# Designing a nanobody against a Bordetella phage protein, round by round

The target is an HK97 gp10 family phage protein from Bordetella, possibly one domain of it: MATRRAGTLGIQATLKQIRSFEQSMNAEIADVVSETADAVLDSAQRSMRNTSNGQIKGGRPVSQPGEAPNVDSGELVNSLGVDYRGTVADVYTNDFKAAWLEFGIQQMPARPFLGPALQRNRFEFFKKLRGIVEIARKRSGQ

The starting nanobody, numbered straight along the chain shown: QVQLQESGGGLVQAGGSLRLSCAASGSTDSIAAMGWYRQAPGKQREFVAISAMGMSDYAGSVKGRFTISRDNAKNTVYLQMNSLEPEDTAVYYCNVFADLRDYWGQGTQVTVSA

Computed backbone of the complex, before any changes:
């Protein structure tokens, strides 16, 4: 903070206004975050359920490098979930092979499914967030 | 292209031990991971243990009681189950991840009596 306070009363009023603005936005942000997390989960699952025609391994096609993995036994696709924590949500999996598929390992090229699902949903997420900021700004007299 | 043969299940009293084995045959050069899952009646199949790339990991409910080991020359994975509890009762399935495919054994029953 490079500027001096205008006065003790003026500074306290400004800080209260900032806190009130943050609180009014948190509920709306939480809604957008949870909606976006659900969309990301759905987008990831659909990309895996939309079977690609790559090489045949063990009698069934596997996806090409760079494409989401095909559903096989369902263990990966069914392990995906969302953990909602207010203005944060985690789209997660406890399946050990998820990291290998997402990022690749030495002899297995990446077949990302979470990263692309996030990218497909990022524009709408930021559009909704921008709308929240605009509405909150108008309410505060900006 | 990968066939799995499980063995070692059975009936044991609480506090006892069992050792499961699973031998893989067929196209075994592409095996990235070998492990164990289990399914109790009326429940979804759940992860138990995995051996991959010289590392091992376990479900929280079995850590410290179960030990996975692997004989790469025989393409065989073992699950040493100690301090067994009635809640460990399930069909235990061998799982192999190879060529982006999951391969499953037929399962072996483990029953832990009180």

Nothing here was measured in a laboratory: the structures are computed, and every effect on binding is a call made from a structure prediction model's own scoring of the interface.

Round 1. Two swaps come together: tyrosine 58 to leucine and arginine 101 to glutamine. Tyr58, in the second CDR loop, has no steady contact with the target. Arg101, in the third, forms a salt bridge with the target's Asp72, hydrogen-bonds through its side chain to the backbone of Lys57 and Gly58, and lies against Arg60 and Val62. The predicted effect of the pair on binding, judged against the starting design, is a reduction, so the start remains the reference. The model gives no trustworthy placement for the new side chains. A likely factor is that glutamine has no charge for Asp72 and offers little nonpolar surface to Val62 in exchange.

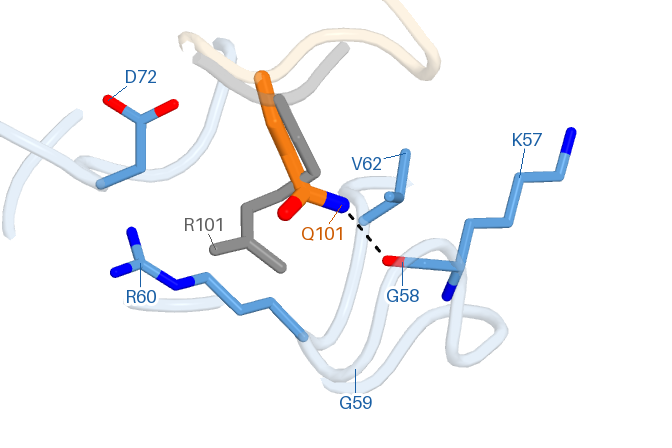
Arginine 101 to glutamine, with the old side chain in gray, the new one in orange and target residues including Lys57, Arg60, Val62 and Asp72 in blue. The close-ups each come from a single predicted structure, whose polar contacts are dashed; some don't hold up in repeat predictions, and the text doesn't count them.

Round 2. The swaps are isoleucine 50 to leucine, in the second CDR loop, and phenylalanine 97 to arginine, in the third. Ile50 rests on the target's Phe96, while Phe97 covers the target's Lys97 and Trp100. Swap in both and the binder is predicted to end up much weaker, so the reference is unchanged. The new contacts can't be read with any confidence. Arginine brings a positive charge to a spot beside the target's own Lys97, which probably hurts, though the share due to leucine 50 is unknown.

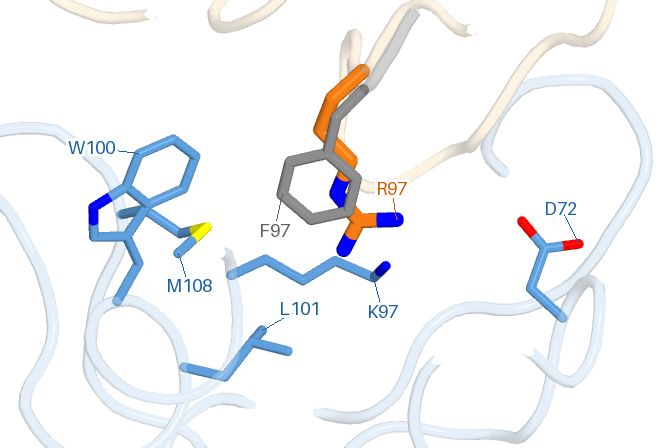
Phenylalanine 97 to arginine, laid onto the earlier design's pose, near the target's Lys97 and Trp100.

Round 3. This round has a single swap, arginine 101 to threonine. In the reference, Arg101 still holds its salt bridge to the target's Asp72 and its hydrogen bonds to the backbone of Lys57 and Gly58. With threonine 101, this binder is expected to grip the target far worse, and the reference stays. No dependable pose emerges for the threonine. Because nothing else changed, the predicted loss belongs to this position. Threonine is short and uncharged, so it probably can replace neither the salt bridge nor the broad contact.

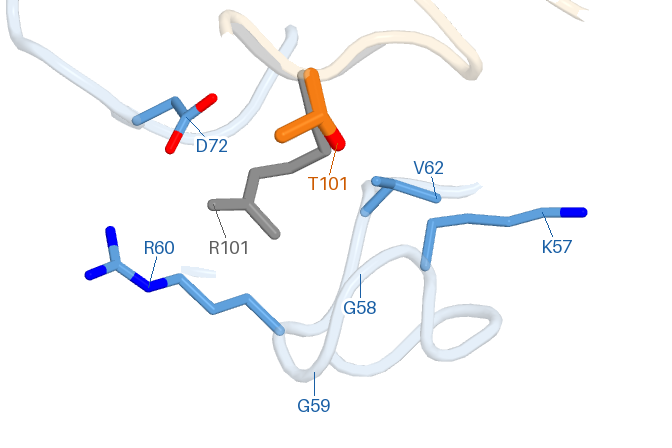
Arginine 101 to threonine, laid onto the earlier design's pose, with the target's Lys57, Arg60, Val62 and Asp72.

Round 4. Phenylalanine 97 to leucine is joined by aspartate 102 to phenylalanine, both in the third CDR loop. Phe97 covers the target's Lys97 and Trp100. Asp102 forms a salt bridge with Lys97, a hydrogen bond to Ser73 and a backbone hydrogen bond to Asp72, although its negative charge also sits near that of Asp72. The effect of the two swaps on binding, judged against the reference, is predicted to be a large reduction, and neither is kept. The modelled interface is too uncertain to show what replaces the old contacts. The pair removes an aromatic ring at 97 and a negative charge at 102, and either loss could matter.

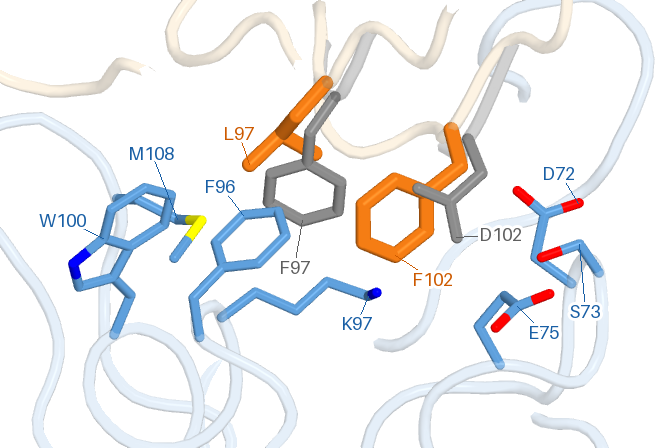
Aspartate 102 to phenylalanine and phenylalanine 97 to leucine, laid onto the earlier design's pose, near the target's Asp72, Ser73, Lys97 and Trp100.

Round 5. Here alanine 32 becomes aspartate and arginine 101 becomes lysine. Ala32, in the first CDR loop, only grazes the target's Trp100. Arg101 has the salt bridge and backbone hydrogen bonds described above, but its charge also lies close to the target's Arg60. Swap in both and the binder is predicted to end up far weaker than the reference, which carries on unchanged. Neither new side chain is placed reliably. Lysine keeps the positive charge, so charge alone does not seem to be enough at 101, though aspartate 32 may share the blame.

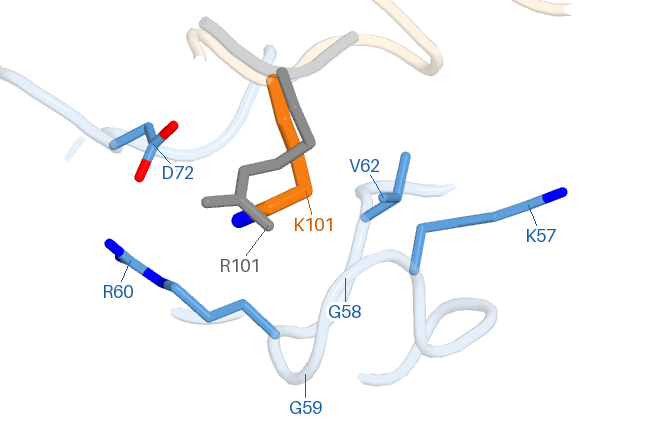
Arginine 101 to lysine, shown with the target's Lys57, Gly58, Arg60 and Asp72.

Round 6. Leucine 100 to tyrosine and tyrosine 103 to glutamine both fall in the third CDR loop. Leu100 nestles against the target's Val62, Met108 and Arg111, while Tyr103 makes only light contact with Lys57 and Gly58. With this pair, the binder is expected to grip the target worse, and the reference holds. The prediction leaves the new contacts unresolved. Tyrosine is bulkier and more polar than leucine, which may suit the patch around Val62 and Met108 less well, but glutamine 103 could be responsible instead.

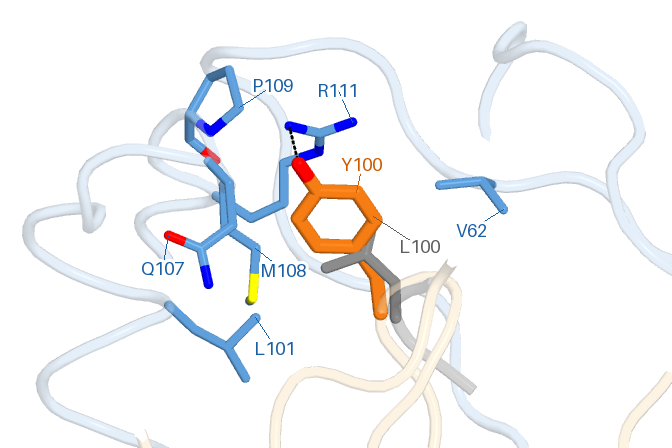
Leucine 100 to tyrosine, near the target's Val62, Met108 and Arg111.

Round 7. Alanine 32 to aspartate returns, this time with arginine 101 to leucine. As before, Ala32 has only slight contact with the target's Trp100, and Arg101 bridges to Asp72 while lying near Arg60. The effect of the pair on binding, judged against the reference, is predicted to be an improvement, and the double variant becomes the new reference. Asp32 now rests on Trp100, and Leu101 lies against Lys57, Arg60 and Val62. Elsewhere in the binder, Ala33 gains Phe96, Tyr37 gains Glu75, and Asp102 adds a backbone hydrogen bond to Arg60. Round 5 carried the same aspartate, so with it in place leucine is favored over lysine, perhaps because it meets Val62 without placing a positive charge beside Arg60.

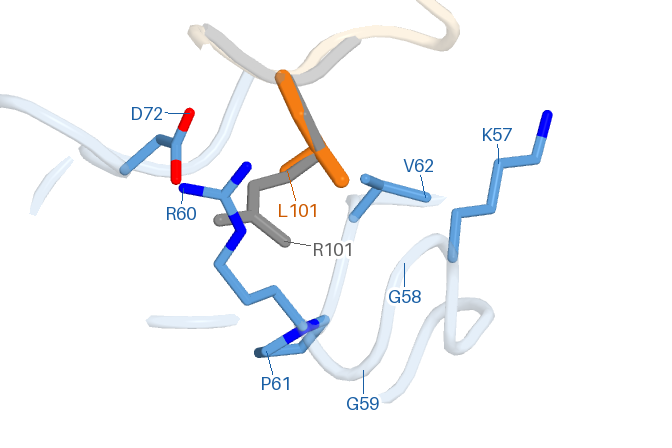
Arginine 101 to leucine, with the target's Lys57, Arg60, Val62 and Asp72.

Round 8. Methionine 53 to tyrosine, in the second CDR loop, is paired with phenylalanine 97 to leucine. Met53 lies on the target's Trp100 and Ile105, and Phe97 on Lys97 and Trp100. Swap in both and the binder is predicted to end up much weaker, leaving the round 7 design as the reference. The model does not settle on a believable arrangement of the new side chains. Leucine 97 again takes away an aromatic ring next to Trp100, a plausible cost, but the contribution of tyrosine 53 can't be separated from it.

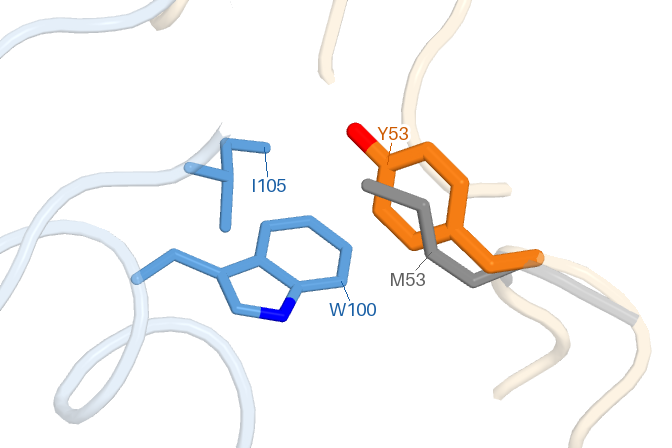
Methionine 53 to tyrosine, laid onto the earlier design's pose, beside the target's Trp100 and Ile105.

Round 9. Isoleucine 50 to phenylalanine is combined with phenylalanine 97 to tyrosine. Ile50 touches the target's Phe96, and Phe97 spans Lys97 and Trp100. With these two swaps, the binder is expected to grip the target better, and it becomes the new reference. Phe50 stays on Phe96, and Tyr97 stays on Lys97 and Trp100. The binder's Phe47 also regains contact with Phe96, and Leu101 reaches Asp72, while Asp102 loses its salt bridge with Lys97. Both new side chains are aromatic, which probably suits a surface built around Phe96 and Trp100, but the two effects are not separated.

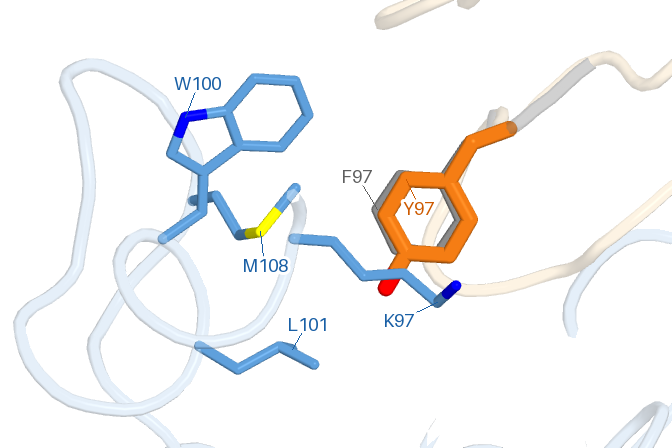
Phenylalanine 97 to tyrosine, near the target's Lys97, Trp100, Leu101 and Met108.

Round 10. The swaps are phenylalanine 50 to leucine and aspartate 102 to proline. Phe50 covers the target's Phe96. Asp102 now makes backbone hydrogen bonds to Arg60 and Asp72 and a hydrogen bond to Ser73. The effect of the pair on binding, judged against the reference, is predicted to be a large reduction, so the round 9 design stays in place. The replacement contacts remain unclear. Proline has no backbone hydrogen to donate and no charge, while leucine lacks phenylalanine's ring, so either swap could be costly.

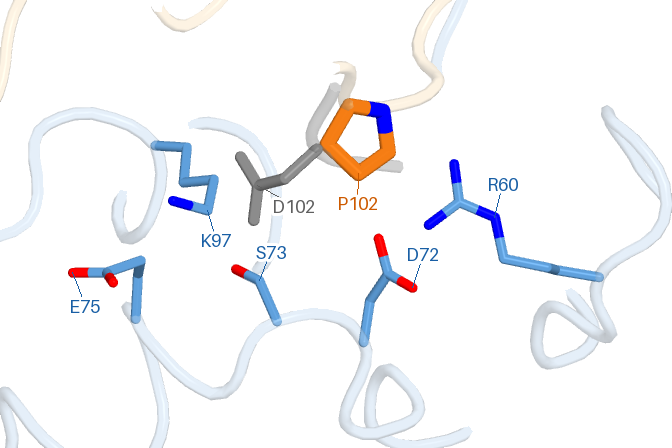
Aspartate 102 to proline, laid onto the earlier design's pose, near the target's Arg60, Asp72, Ser73 and Lys97.

Round 11. Tyrosine 103 to leucine is the only swap. Tyr103, near the end of the third CDR loop, has just a light touch on the target's Gly58 and Arg60. Swap it in and the binder is predicted to end up far weaker, and the reference does not move. The leucine has no dependable modelled position. Such slight contacts do not explain so large a predicted loss. Tyr103 may matter for something other than direct contact, but the model does not show what.

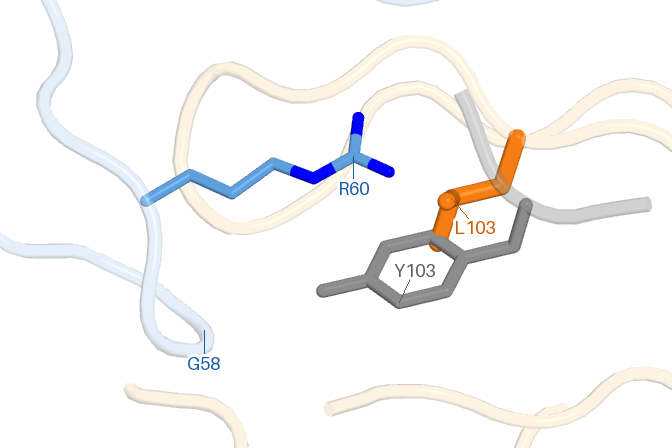
Tyrosine 103 to leucine, beside the target's Gly58 and Arg60.

Round 12. Aspartate 102 to glutamate comes with tyrosine 103 to valine. Asp102 has its hydrogen bonds to the target's Arg60, Asp72 and Ser73, and Tyr103 its light contact with Gly58 and Arg60. With both swaps, this binder is expected to grip the target far worse, and the reference remains. Once more the new contacts cannot be trusted. Glutamate keeps the negative charge but is longer. Since losing the tyrosine was predicted to be costly by itself in round 11, this result says little about glutamate.

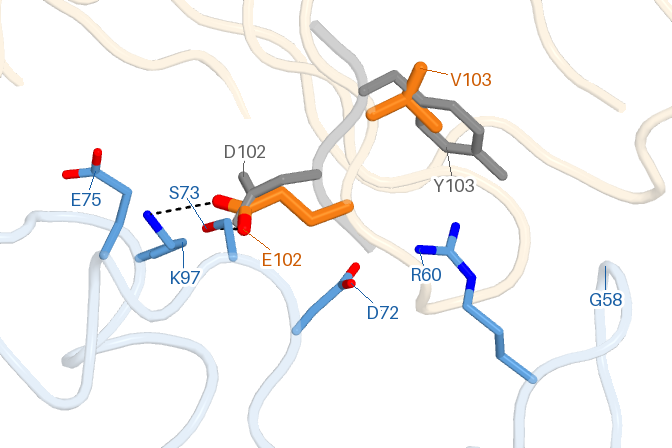
Aspartate 102 to glutamate and tyrosine 103 to valine, near the target's Gly58, Arg60, Asp72 and Ser73.

Round 13. Alanine 52 to glycine, in the second CDR loop, is tried alone. Ala52 sits against the target's Trp100. The effect of this swap on binding, judged against the reference, is predicted to be a large improvement, and the glycine variant becomes the new reference. Gly52 itself now has only marginal contact with Trp100, but the binder's Phe50 and Met55 both gain contact with that residue, while Tyr97 gives it up and keeps Lys97. Removing a methyl group may make room for larger neighbors to reach the tryptophan.

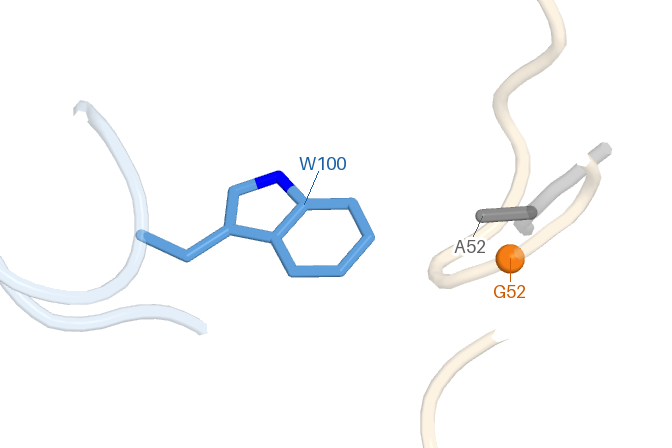
Alanine 52 to glycine, beside the target's Trp100.

Round 14. Methionine 53 to isoleucine is paired with leucine 101 to glutamine. Met53 covers the target's Trp100, Ile105 and Gln106, and Leu101 lies on Lys57, Arg60, Val62 and Asp72. Swap in both and the binder is predicted to end up much weaker, so the round 13 design stays the reference. Ile53 keeps Trp100 and Ile105 but loses Gln106. Gln101 hydrogen-bonds to the backbone of Lys57 and touches Arg60, but no longer meets Val62. Asp102 regains its salt bridge with Lys97, while Asp99 loses one with Lys57. Polar glutamine probably makes a poorer partner for Val62 than leucine, though isoleucine 53 may also contribute.

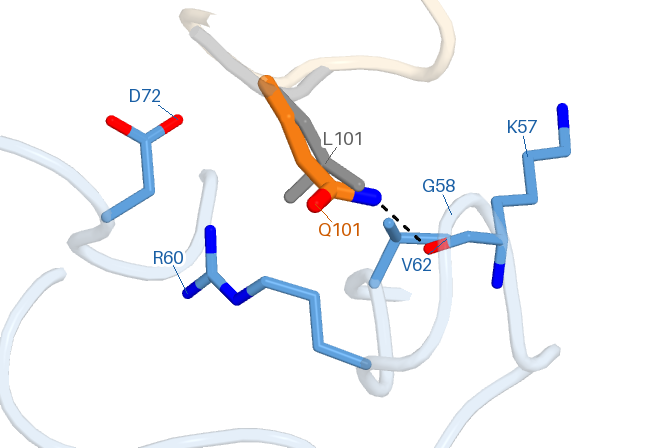
Leucine 101 to glutamine, with the target's Lys57, Arg60, Val62 and Asp72.

Round 15. Phenylalanine 50 becomes histidine and leucine 100 becomes arginine. Phe50 now spans the target's Phe96 and Trp100, and Leu100 sits among Val62, Met108 and Arg111. With this pair, the binder is expected to grip the target far worse, and neither swap is carried forward. Both new side chains touch the same target residues as before, so a tally of contacts would miss the problem. Arg100 does place its positive charge close to that of Arg111, a likely penalty, while histidine is more polar than phenylalanine.

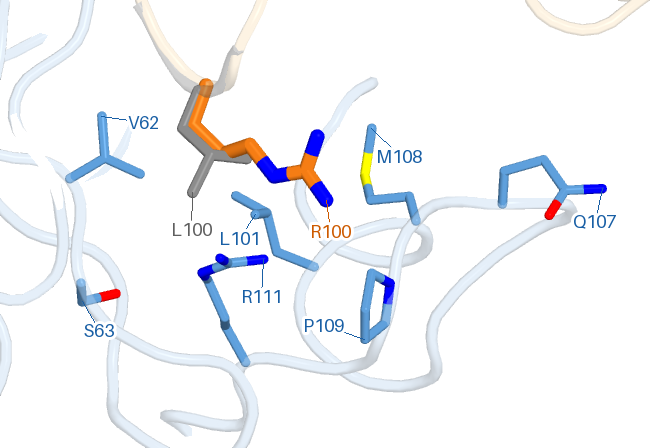
Leucine 100 to arginine, near the target's Val62, Met108 and Arg111.

Round 16. Leucine 100 to serine is combined with aspartate 102 to leucine. Leu100 fills the patch formed by the target's Val62, Met108 and Arg111, and Asp102 hydrogen-bonds to Arg60, Asp72 and Ser73. The effect of the pair on binding, judged against the reference, is predicted to be a large reduction, and the reference is kept. The model offers no firm picture of the altered loop. Serine is small and polar where leucine was filling a largely nonpolar spot, and leucine 102 loses the aspartate's charge, so both may count.

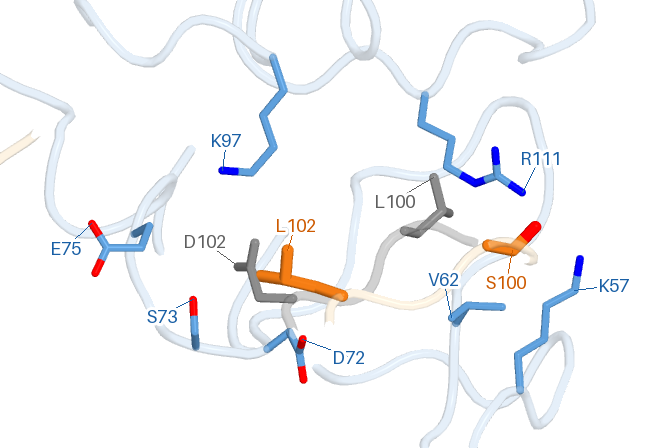
Aspartate 102 to leucine and leucine 100 to serine, laid onto the earlier design's pose, near the target's Val62, Asp72, Ser73 and Arg111.

Round 17. Two neighbors change: leucine 100 to tryptophan and leucine 101 to threonine. Leu100 meets the target's Val62, Met108 and Arg111, while Leu101 meets Lys57, Arg60, Val62 and Asp72. Swap in both and the binder is predicted to end up far weaker, with the reference unchanged. Where the new side chains settle is uncertain. Tryptophan is much larger than leucine and threonine is smaller and more polar, so size could count against both.

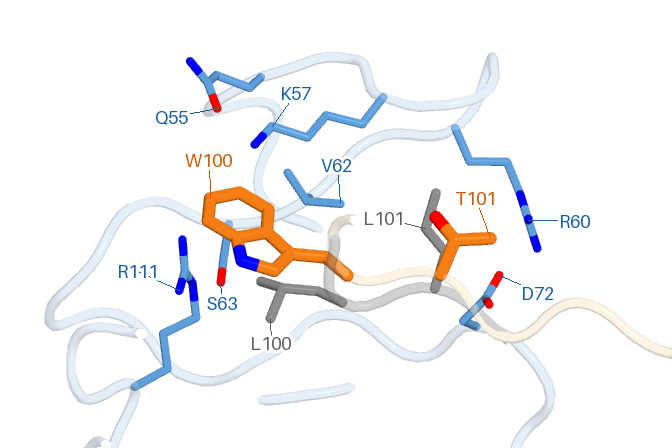
Leucine 100 to tryptophan and leucine 101 to threonine, laid onto the earlier design's pose, near the target's Lys57, Val62, Asp72 and Arg111.

Round 18. Glycine 52 to alanine and leucine 101 to arginine restore the starting residues at both positions. Gly52 has marginal contact with the target's Trp100, and Leu101 covers Lys57, Arg60, Val62 and Asp72. With both swaps, this binder is expected to grip the target far worse, so the reference stands. Ala52 rests on Trp100 again, and Arg101 recovers its salt bridge with Asp72 and a hydrogen bond to the backbone of Gly58. It also loses Val62 and brings its charge back near Arg60, which may offset the gain. The two swaps' shares remain mixed.

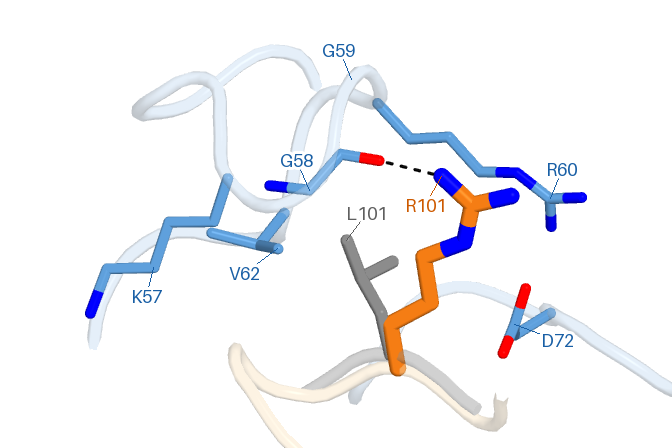
Leucine 101 to arginine, with the target's Gly58, Arg60, Val62 and Asp72.

The overall best is the round 13 design, predicted to bind far better than the start. It carries Asp32, Phe50, Gly52, Tyr97 and Leu101: QVQLQESGGGLVQAGGSLRLSCAASGSTDSIDAMGWYRQAPGKQREFVAFSGMGMSDYAGSVKGRFTISRDNAKNTVYLQMNSLEPEDTAVYYCNVYADLLDYWGQGTQVTVSA

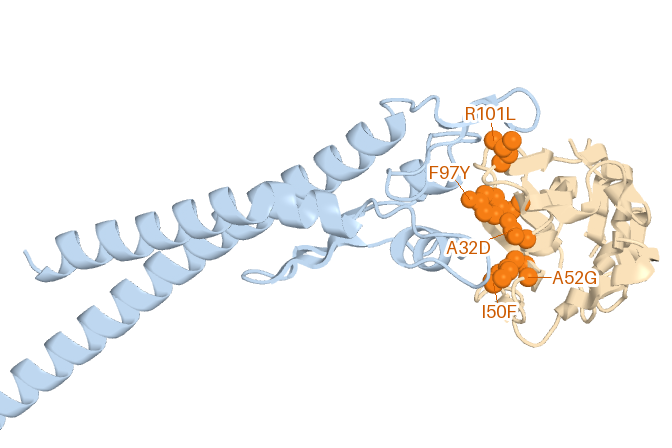
The whole final complex, with the target in pale blue, the binder in pale orange and the side chains that differ from the start as orange spheres.

What does this target want from a binder? The predictions favor broad nonpolar and aromatic contact on the target's Phe96 and Trp100, with charged and polar groups around the edge. Position 50 does best with phenylalanine, and position 97 with an aromatic residue. Leucine at either, or arginine at 97, appears only in weaker pairs. Glycine at 52 has the clearest support, as a single swap with a large predicted gain. Methionine 53 is worth keeping, though its replacements were never tested alone.

On the other side of the interface, leucine suits position 100, against Val62, Met108 and Arg111. Polar, charged or much bulkier replacements all came in losing pairs. Leucine is also favored at 101, where threonine failed alone in place of the original arginine. Aspartate 102 looks worth keeping for its hydrogen bonds, although every test of it was paired. Tyrosine 103 should stay, even though its contacts don't say why. The value of aspartate 32 is unsettled.

Several contacts were never tested and are sensible to preserve: Arg45 with the target's Glu75, Asp99 with Lys57, Phe47 with Phe96, and Trp104 with Ser73 and Glu75. The main things to avoid are extra positive charge near the target's Lys97, Arg60 or Arg111, and trading nonpolar contact at Val62 for a polar group. A new salt bridge or an unchanged set of contacts does not guarantee a better prediction.